User: The target is a DUF2116 family Zn-ribbon domain-containing protein from Prolixibacteraceae.

Target sequence: MEERKCLECGEQLRGRADQKFCSDACRNAYNNKKMSGSTNYIRKINRILKKNYTILKELNYNDKTTTYKNALMKQGFNFNHFTHIYKTRNGRIYYFCYDQGFSVLENDKYLLVRKEGLVGSI

Starting minibinder: DPEEDRRLFEIHLEAAGDILRDMPGVSDERVAALQNRLRELARQRGQYDPAGVWDYMKRAAAQ

Structure prediction before any mutation:
């Protein structure tokens, strides 16, 4: 019942009755906000996982079989996000970002592991 | 530092076996056979290269 206003900025609309935004900028801003917060969160986590994957792959690609926690930290590895965790029958635990992962050894040493090359397809 | 290489070789061999056992269609018996074959190859060559474990296991699994 009140005046028609831009859904994003609140300024009065003077166009056609079906107009919802005063500009393309307001429409884009509103649609970006209306895109669900879970969609934005998922994208953020995917970026973290891709960075983690790249860090592990680069450390392992250089023929290094072990590394230290500080090397991961210096590269910006995020220890809060993995695609999955694999626990063996013997209690050994592997943390994976896609097909690159690690197991924790003694004295902050990390064993680098990979599924790449053990499976015929991606 | 041959003893350290041998220790790391065994650690990587066990990890590769763990990963293979998590894959569908791979039996414990096949994993043990692949690991033992790699141990024998390393013994025959006198080289316990930890970095080569993944390349070997990949090739053996493809057969």
């Amino acid at each position: 019942m009140e005046e028609r206003k831009c859904l994003e900025c609140g300024e009065q609309l003077r166009g056609r009755a079906d107009q919802k935004f005063c500009s393309d900028a307001c429409r884009n801003a509103y649609n970006n906000k209306k895109m669900s917060g879970s969609t934005n969160y998922i994208r953020k986590i995917n970026r973290i996982l891709k960075k983690n994957y790249t860090i592990l792959k680069e450390l392992n690609y250089n023929d290094k079989t072990t590394t230290y926690k500080n090397a991961l930290m210096k590269q910006g590895f995020n220890f809060n996000h993995f695609t999955h965790i694999y626990k063996t029958r013997n209690g050994r635990i592997y943390y994976f970002c896609y097909d690159q992962g690690f197991s924790v050894l003694e004295n902050d040493k990390y064993l680098l592991v990979r599924k790449e090359g053990l499976v015929g397809s991606i | 530092d041959p003893e350290e290489d041998r220790r790391l070789f065994e650690i990587h061999l066990e990890a590769a076996g763990d990963i293979l056992r998590d894959m569908p269609g791979v039996s414990d018996e096949r994993v043990a056979a692949l690991q033992n074959r790699l141990r024998e190859l390393a013994r025959q060559r006198g080289q316990y290269d930890p970095a080569g474990v993944w390349d070997y296991m990949k090739r053996a699994a493809a057969q």

All structures and binding outcomes here come from assessing computer-modelled interfaces, not from measurement.

Is complex formation favoured or disfavoured by changing the binder's Ala15 to Val, Pro24 to Glu and Lys58 to Gln?

Expert: Strongly disfavoured, the predictions say, with no reliable pose. In the starting design, Ala15 rests against target Tyr94, Lys58 touches target Gly117, and Pro24 has no steady partner. Branched valine may crowd the tyrosine, though the three effects cannot be separated.

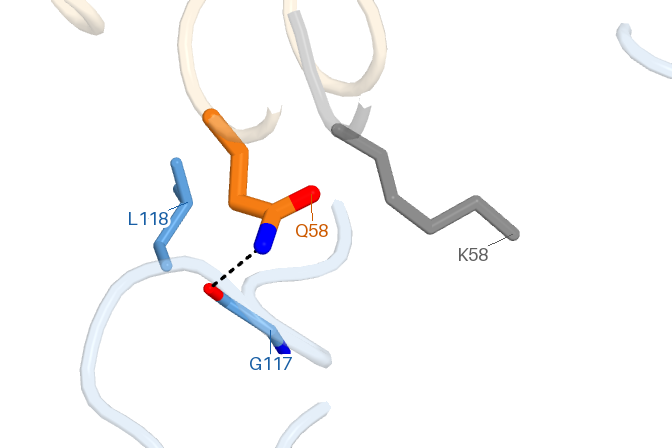
Lys58 to Gln near target Gly117 and Leu118, with the old side chain gray, the new one orange and target residues blue. Throughout, dashed lines are the polar contacts of just the one model drawn; a bond that most other predictions lack is treated as absent in the text.

User: Would Ile19 to Gln with Met57 to His make a stronger or weaker candidate?

Expert: Weaker, it seems. Ile19 packs against target Phe96 and Lys115, whereas polar glutamine only grazes target Arg114. His57 loses methionine's faint contact with target Leu118. The binder shifts, and its His12 lets go of target Thr65.

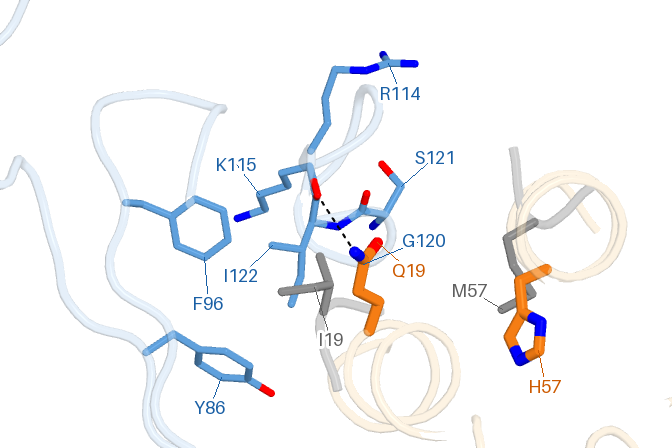
Ile19 to Gln and Met57 to His, with target Phe96, Arg114 and Lys115.

User: Would Glu14 to Phe and Asp22 to Thr help or hurt?

Expert: Hurt badly, in the prediction, which finds no convincing complex. Glu14 forms a salt bridge with target Arg92, and Asp22 with target Lys115. Neither neutral replacement can supply that charge pairing.

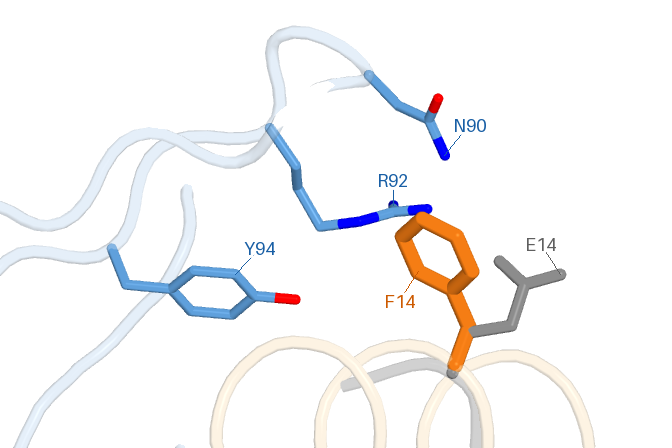
Glu14 to Phe, overlaid on the earlier pose, near target Arg92 and Tyr94.

User: Is Asp18 to Ala with Trp54 to Glu an improvement or a regression?

Expert: A large predicted regression, without a dependable pose. Asp18 pairs with target Arg92 and hydrogen-bonds to target Tyr94, which alanine's side chain cannot do. Glu54 also puts a charge where tryptophan covers target Val113, Arg114 and Leu118.

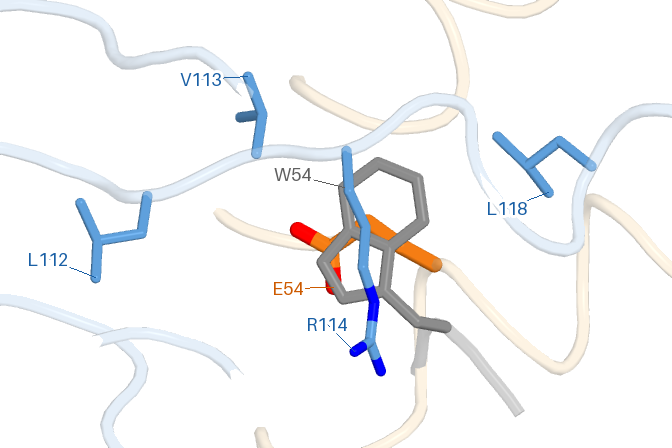
Trp54 to Glu, overlaid on the earlier pose, beside target Val113, Arg114 and Leu118.

User: Do His12 to Ala and Ala15 to Thr favour binding?

Expert: They are predicted to disfavour it, and the pose becomes uncertain. Alanine cannot reproduce His12's hydrogen bond to target Thr65 and offers less surface to target Leu111. Threonine, branched like valine, may fit poorly against target Tyr94.

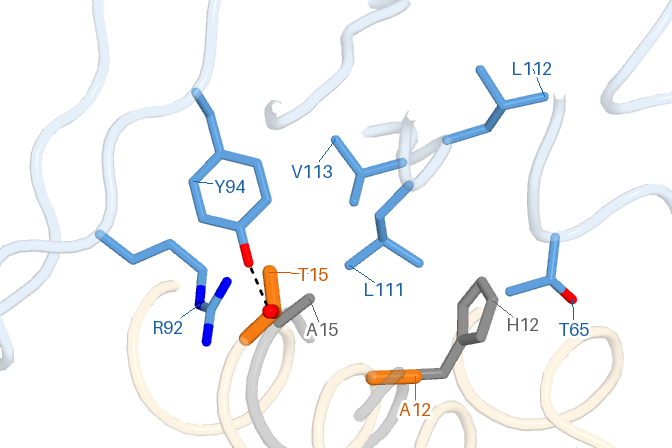
His12 to Ala and Ala15 to Thr, with target Thr65, Tyr94 and Leu111.

User: Is a variant with Glu14 to Tyr and Ala15 to Val stronger or weaker?

Expert: Much weaker, by prediction, with no trustworthy placement. It removes the acid facing target Arg92 and again adds bulk beside target Tyr94. Either could be responsible.

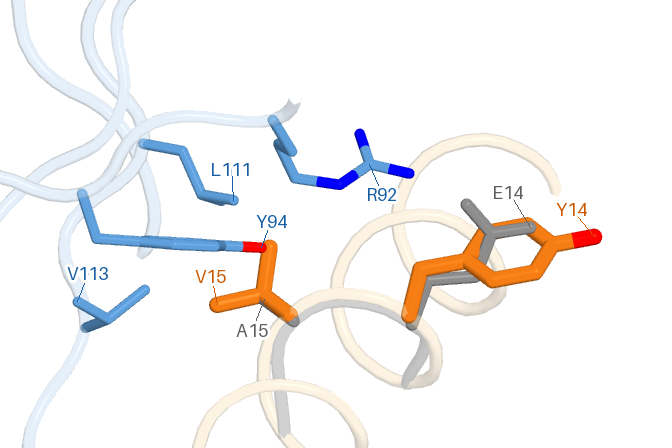
Glu14 to Tyr and Ala15 to Val, overlaid on the earlier pose, near target Arg92 and Tyr94.

User: Would Arg7 to Lys, Asp18 to Glu and Ala51 to Trp help the interaction?

Expert: They are expected to hurt greatly, and no clear pose emerges. Lys7 retains a positive charge at a position near target Lys109, while Glu18 lengthens a well-connected acid. Tryptophan may be too large where Ala51 just brushes target Asp63 and Thr65.

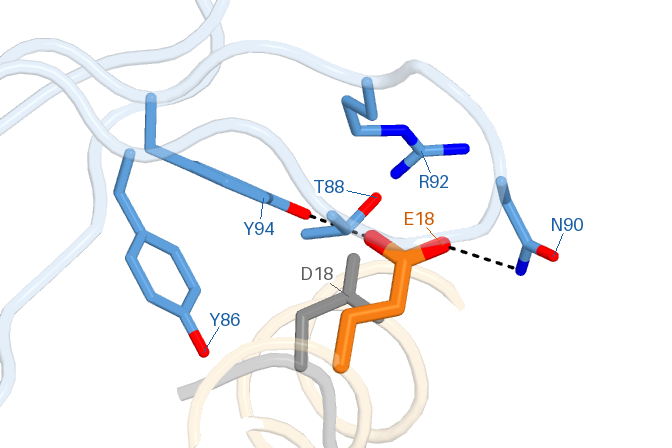
Asp18 to Glu among target Tyr86, Thr88, Arg92 and Tyr94.

User: Do Glu14 to Gln, Asp18 to Val and Leu20 to Val improve on the working design?

Expert: They are a severe regression in the model, which cannot place the binder confidently. Both acids that pair with target Arg92 disappear, and valine has less reach than Leu20 toward target Leu118.

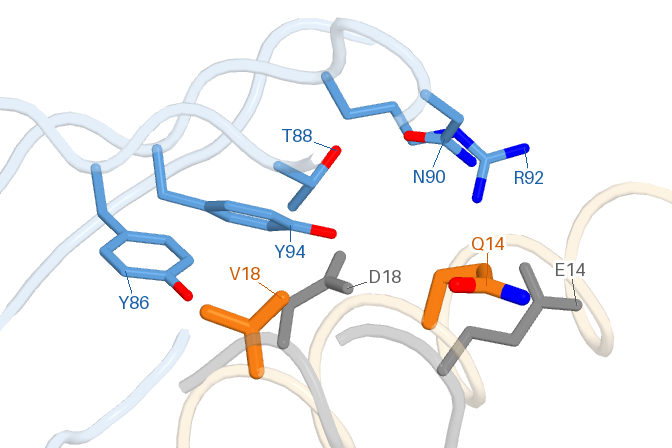
Glu14 to Gln and Asp18 to Val near target Thr88, Arg92 and Tyr94.

User: Is the complex favoured or disfavoured by His12 to Ser, Asp22 to Glu and Lys58 to Gln?

Expert: Favoured, as computed, so this becomes the working design. Gln58 trades contact with target Gly117 for a hydrogen bond to the backbone of target Glu116. Glu22 keeps the salt bridge to target Lys115, and binder Arg21 no longer sits close to the like-charged target Arg89. These changes may outweigh Ser12's lost hydrogen bond and thinner contact with target Thr65 and Leu111.

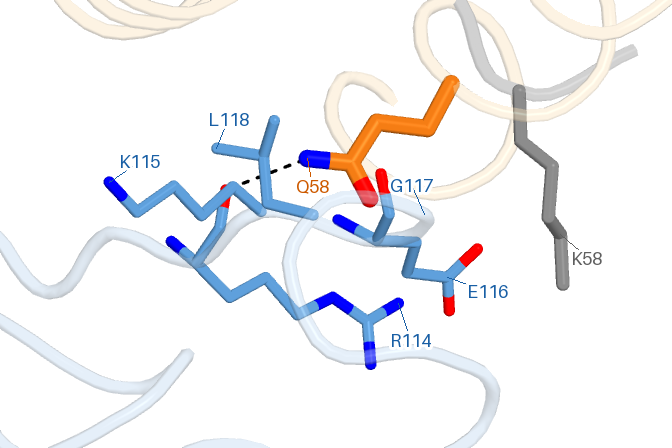
Lys58 to Gln beside target Glu116, Gly117 and Leu118.

User: Would Glu22 to Lys with Ala51 to Lys be stronger or weaker?

Expert: Far weaker, it appears, with no credible pose. Lys22 reverses the charge that pairs with target Lys115, probably turning attraction into repulsion. Lys51 might pair with target Asp63, but nothing shows that it does.

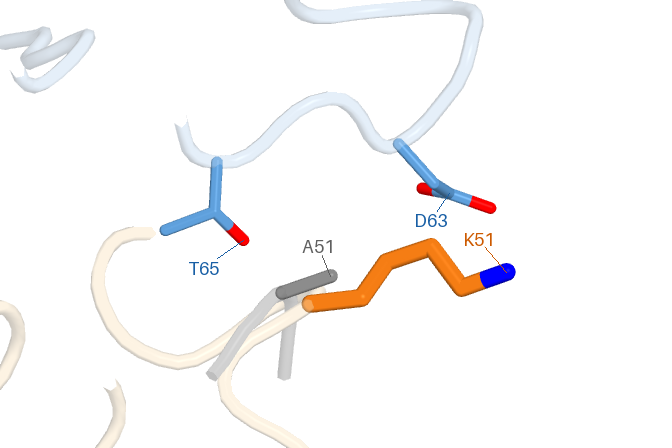
Ala51 to Lys, overlaid on the earlier pose, near target Asp63 and Thr65.

User: Would Asp18 to Glu and Gln58 to Ala help or hurt?

Expert: Hurt, according to the model. Glu18 preserves the links to target Arg92 and Tyr94 but loses a backbone hydrogen bond with target Tyr86. Ala58 touches target Gly117 and Leu118 but drops the bond to target Glu116. Binder Arg21 also approaches target Arg89 again.

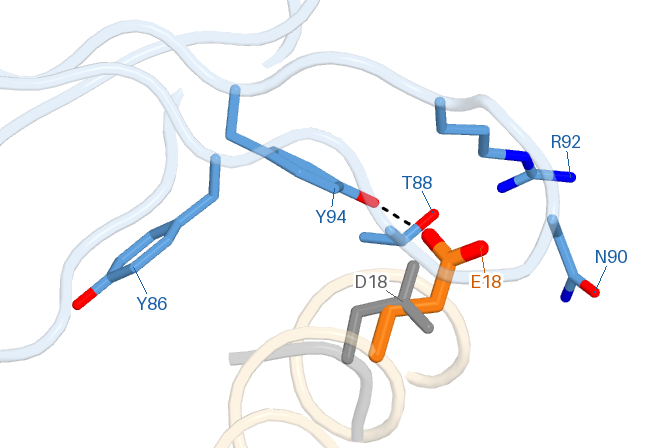
Asp18 to Glu with target Tyr86, Thr88, Arg92 and Tyr94.

User: Is Glu4 to Asp with Arg21 to Lys an improvement or a regression?

Expert: A major predicted regression, leaving the pose unresolved. Shorter aspartate may miss Glu4's salt bridge to target Lys109, while Arg21 has no steady contact to lose. The contacts hardly explain so large a drop.

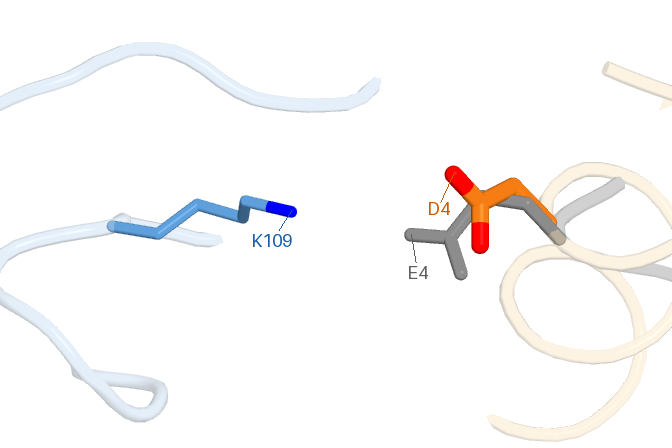
Glu4 to Asp, overlaid on the earlier pose, near target Lys109.

User: Do Ser12 to Leu and Trp54 to Phe favour or disfavour the complex?

Expert: They favour it in the prediction, and both enter the working design. Leucine packs against target Thr65 and Leu111, which serine only skims. Phe54 keeps tryptophan's contacts with target Val113 and Arg114 and also meets target Leu118, while binder Met23 picks up target Val119. Better nonpolar packing is the likely reason.

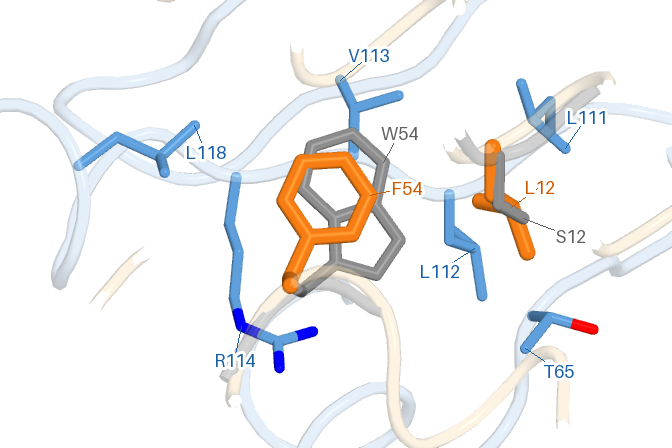
Ser12 to Leu and Trp54 to Phe, with target Thr65, Leu111, Val113 and Leu118.

User: Would Leu20 to Met with Phe54 to Trp give a stronger candidate?

Expert: A weaker one, the model suggests. Met20 makes only glancing contact with target Leu118, where leucine packs well. Trp54 touches the same target residues as phenylalanine, so the visible loss is at position 20, although the ring may also matter.

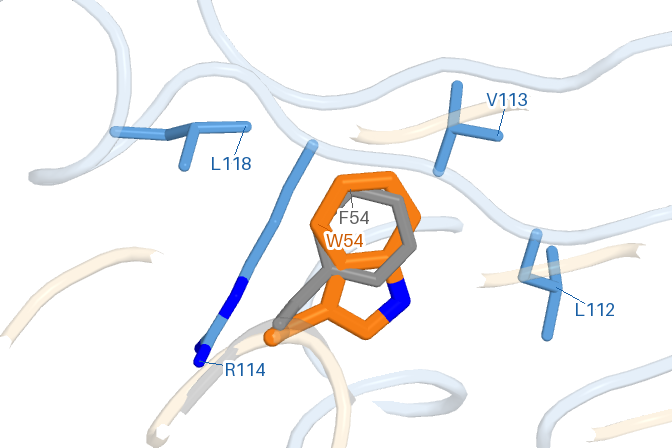
Phe54 to Trp beside target Val113, Arg114 and Leu118.

User: Would Pro24 to Leu and Met57 to Leu help or hurt?

Expert: Help, by prediction, and both are carried forward. Unlike proline, Leu24 packs against target Leu118. Leu57 lightly touches that residue, as methionine does, and also target Ile122. Binder Glu22 switches its salt bridge from target Lys115 to Arg89, and binder Met23 gains target Tyr86 as Asp18 loses its backbone bond there. The benefit may come from both added packing and this rearrangement.

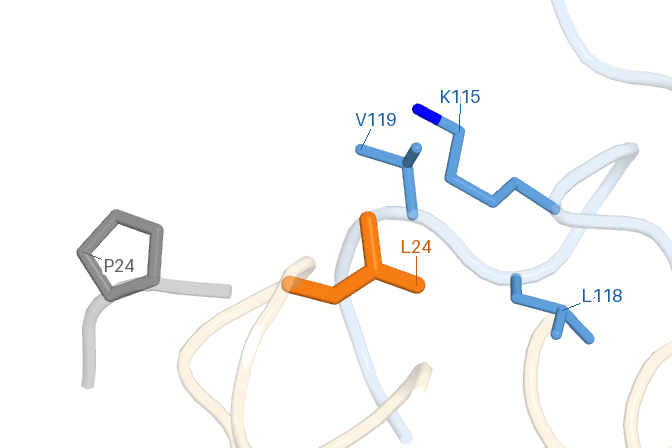
Pro24 to Leu near target Lys115, Leu118 and Val119, with the old binder overlaid on the new pose.

User: Is Glu14 to Ala with Leu57 to Ile a step forward or back?

Expert: A long step back, as modelled, with no settled pose. Alanine gives up Glu14's packing and salt bridge with target Arg92. Leu57 has little target contact, but isoleucine may suit its helix less well.

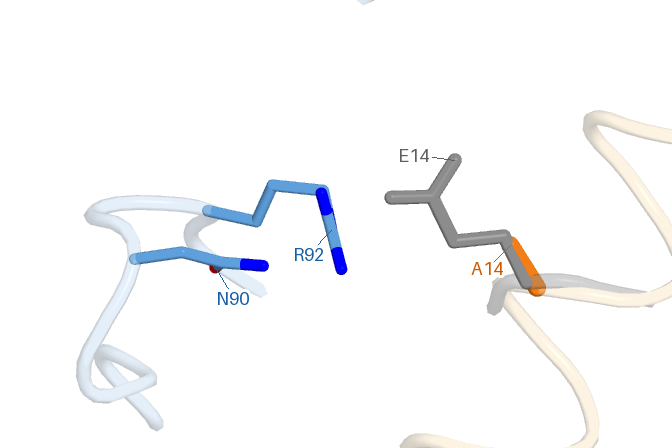
Glu14 to Ala, overlaid on the earlier pose, near target Asn90 and Arg92.

User: Is binding favoured or disfavoured by Leu24 to Tyr and Leu57 to Pro?

Expert: Heavily disfavoured, the calculation suggests. Tyr24 leaves target Leu118 for Lys115 and Val119, and Pro57 only grazes target Ser121. Other contacts are both gained and lost, so they explain little. Proline may distort the binder's third helix.

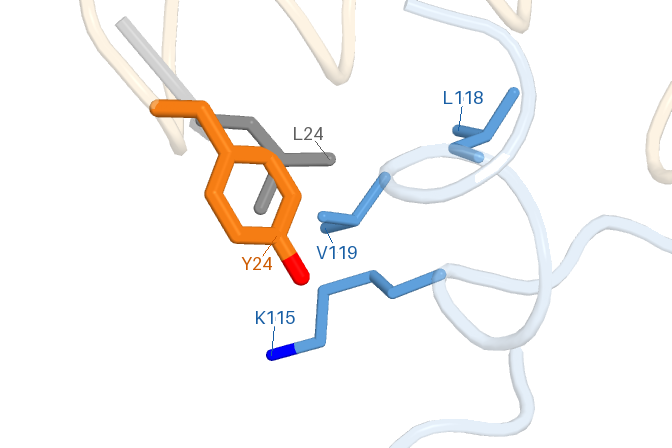
Leu24 to Tyr with target Lys115, Leu118 and Val119.

User: Would Glu14 to Asp, Ala51 to Gly and Phe54 to Leu be stronger or weaker?

Expert: Much weaker, it seems, and no pose is reliable. Aspartate may fall short of target Arg92, glycine removes the methyl group touching target Asp63, and leucine offers less surface to target Val113, Arg114 and Leu118.

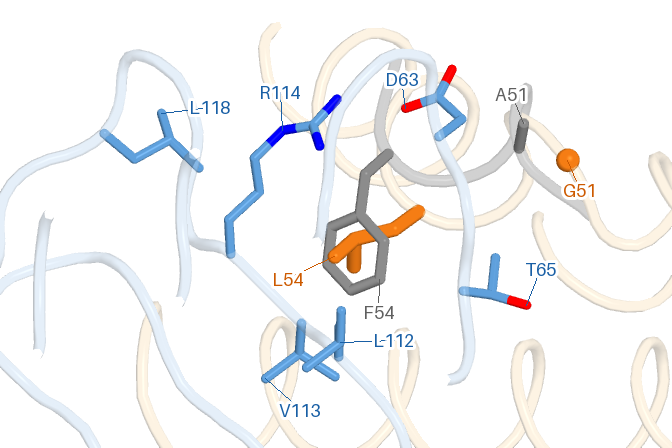
Ala51 to Gly and Phe54 to Leu, with target Asp63, Val113, Arg114 and Leu118.

User: Which design comes out best, and what does this target want?

Expert: The best carries His12 to Leu, Asp22 to Glu, Pro24 to Leu, Trp54 to Phe, Met57 to Leu and Lys58 to Gln. It is predicted to bind far better than the start, with a confidently modelled interface.

Its sequence: DPEEDRRLFEILLEAAGDILREMLGVSDERVAALQNRLRELARQRGQYDPAGVFDYLQRAAAQ

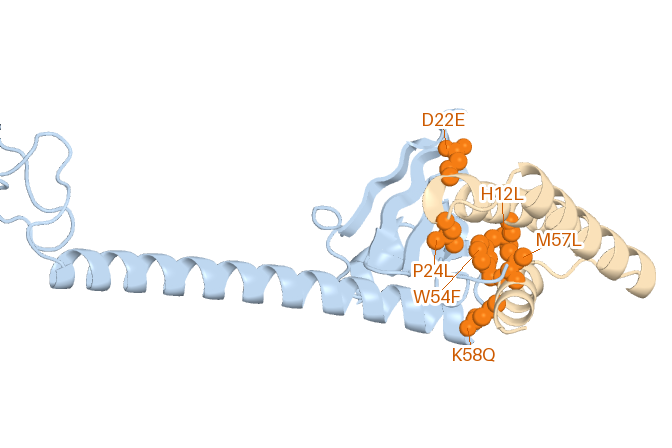
The final complex, with the target pale blue, the binder pale orange and side chains that differ from the start as orange spheres.

Substitutions always come in groups, so individual preferences are inferred. The predictions favour acids on the binder's first helix facing the target's basic residues: Glu14 and Asp18 for Arg92, Glu22 for Arg89, and Glu4 for Lys109.

They also favour nonpolar packing. Binder Leu12 meets target Thr65 and Leu111, while binder Ile19 and Met23 cover target Phe96. Binder Leu20, Leu24 and Phe54 gather around target Leu118. Alanine suits position 15, against target Tyr94, and position 51, against target Asp63. Glutamine at 58 supplies a hydrogen bond, in this design to target Arg114.

The predictions argue against neutralising or reversing those acids, resizing the ones at 4, 14 and 18, enlarging the two alanines, making position 19 or 54 polar, and putting proline inside the third helix.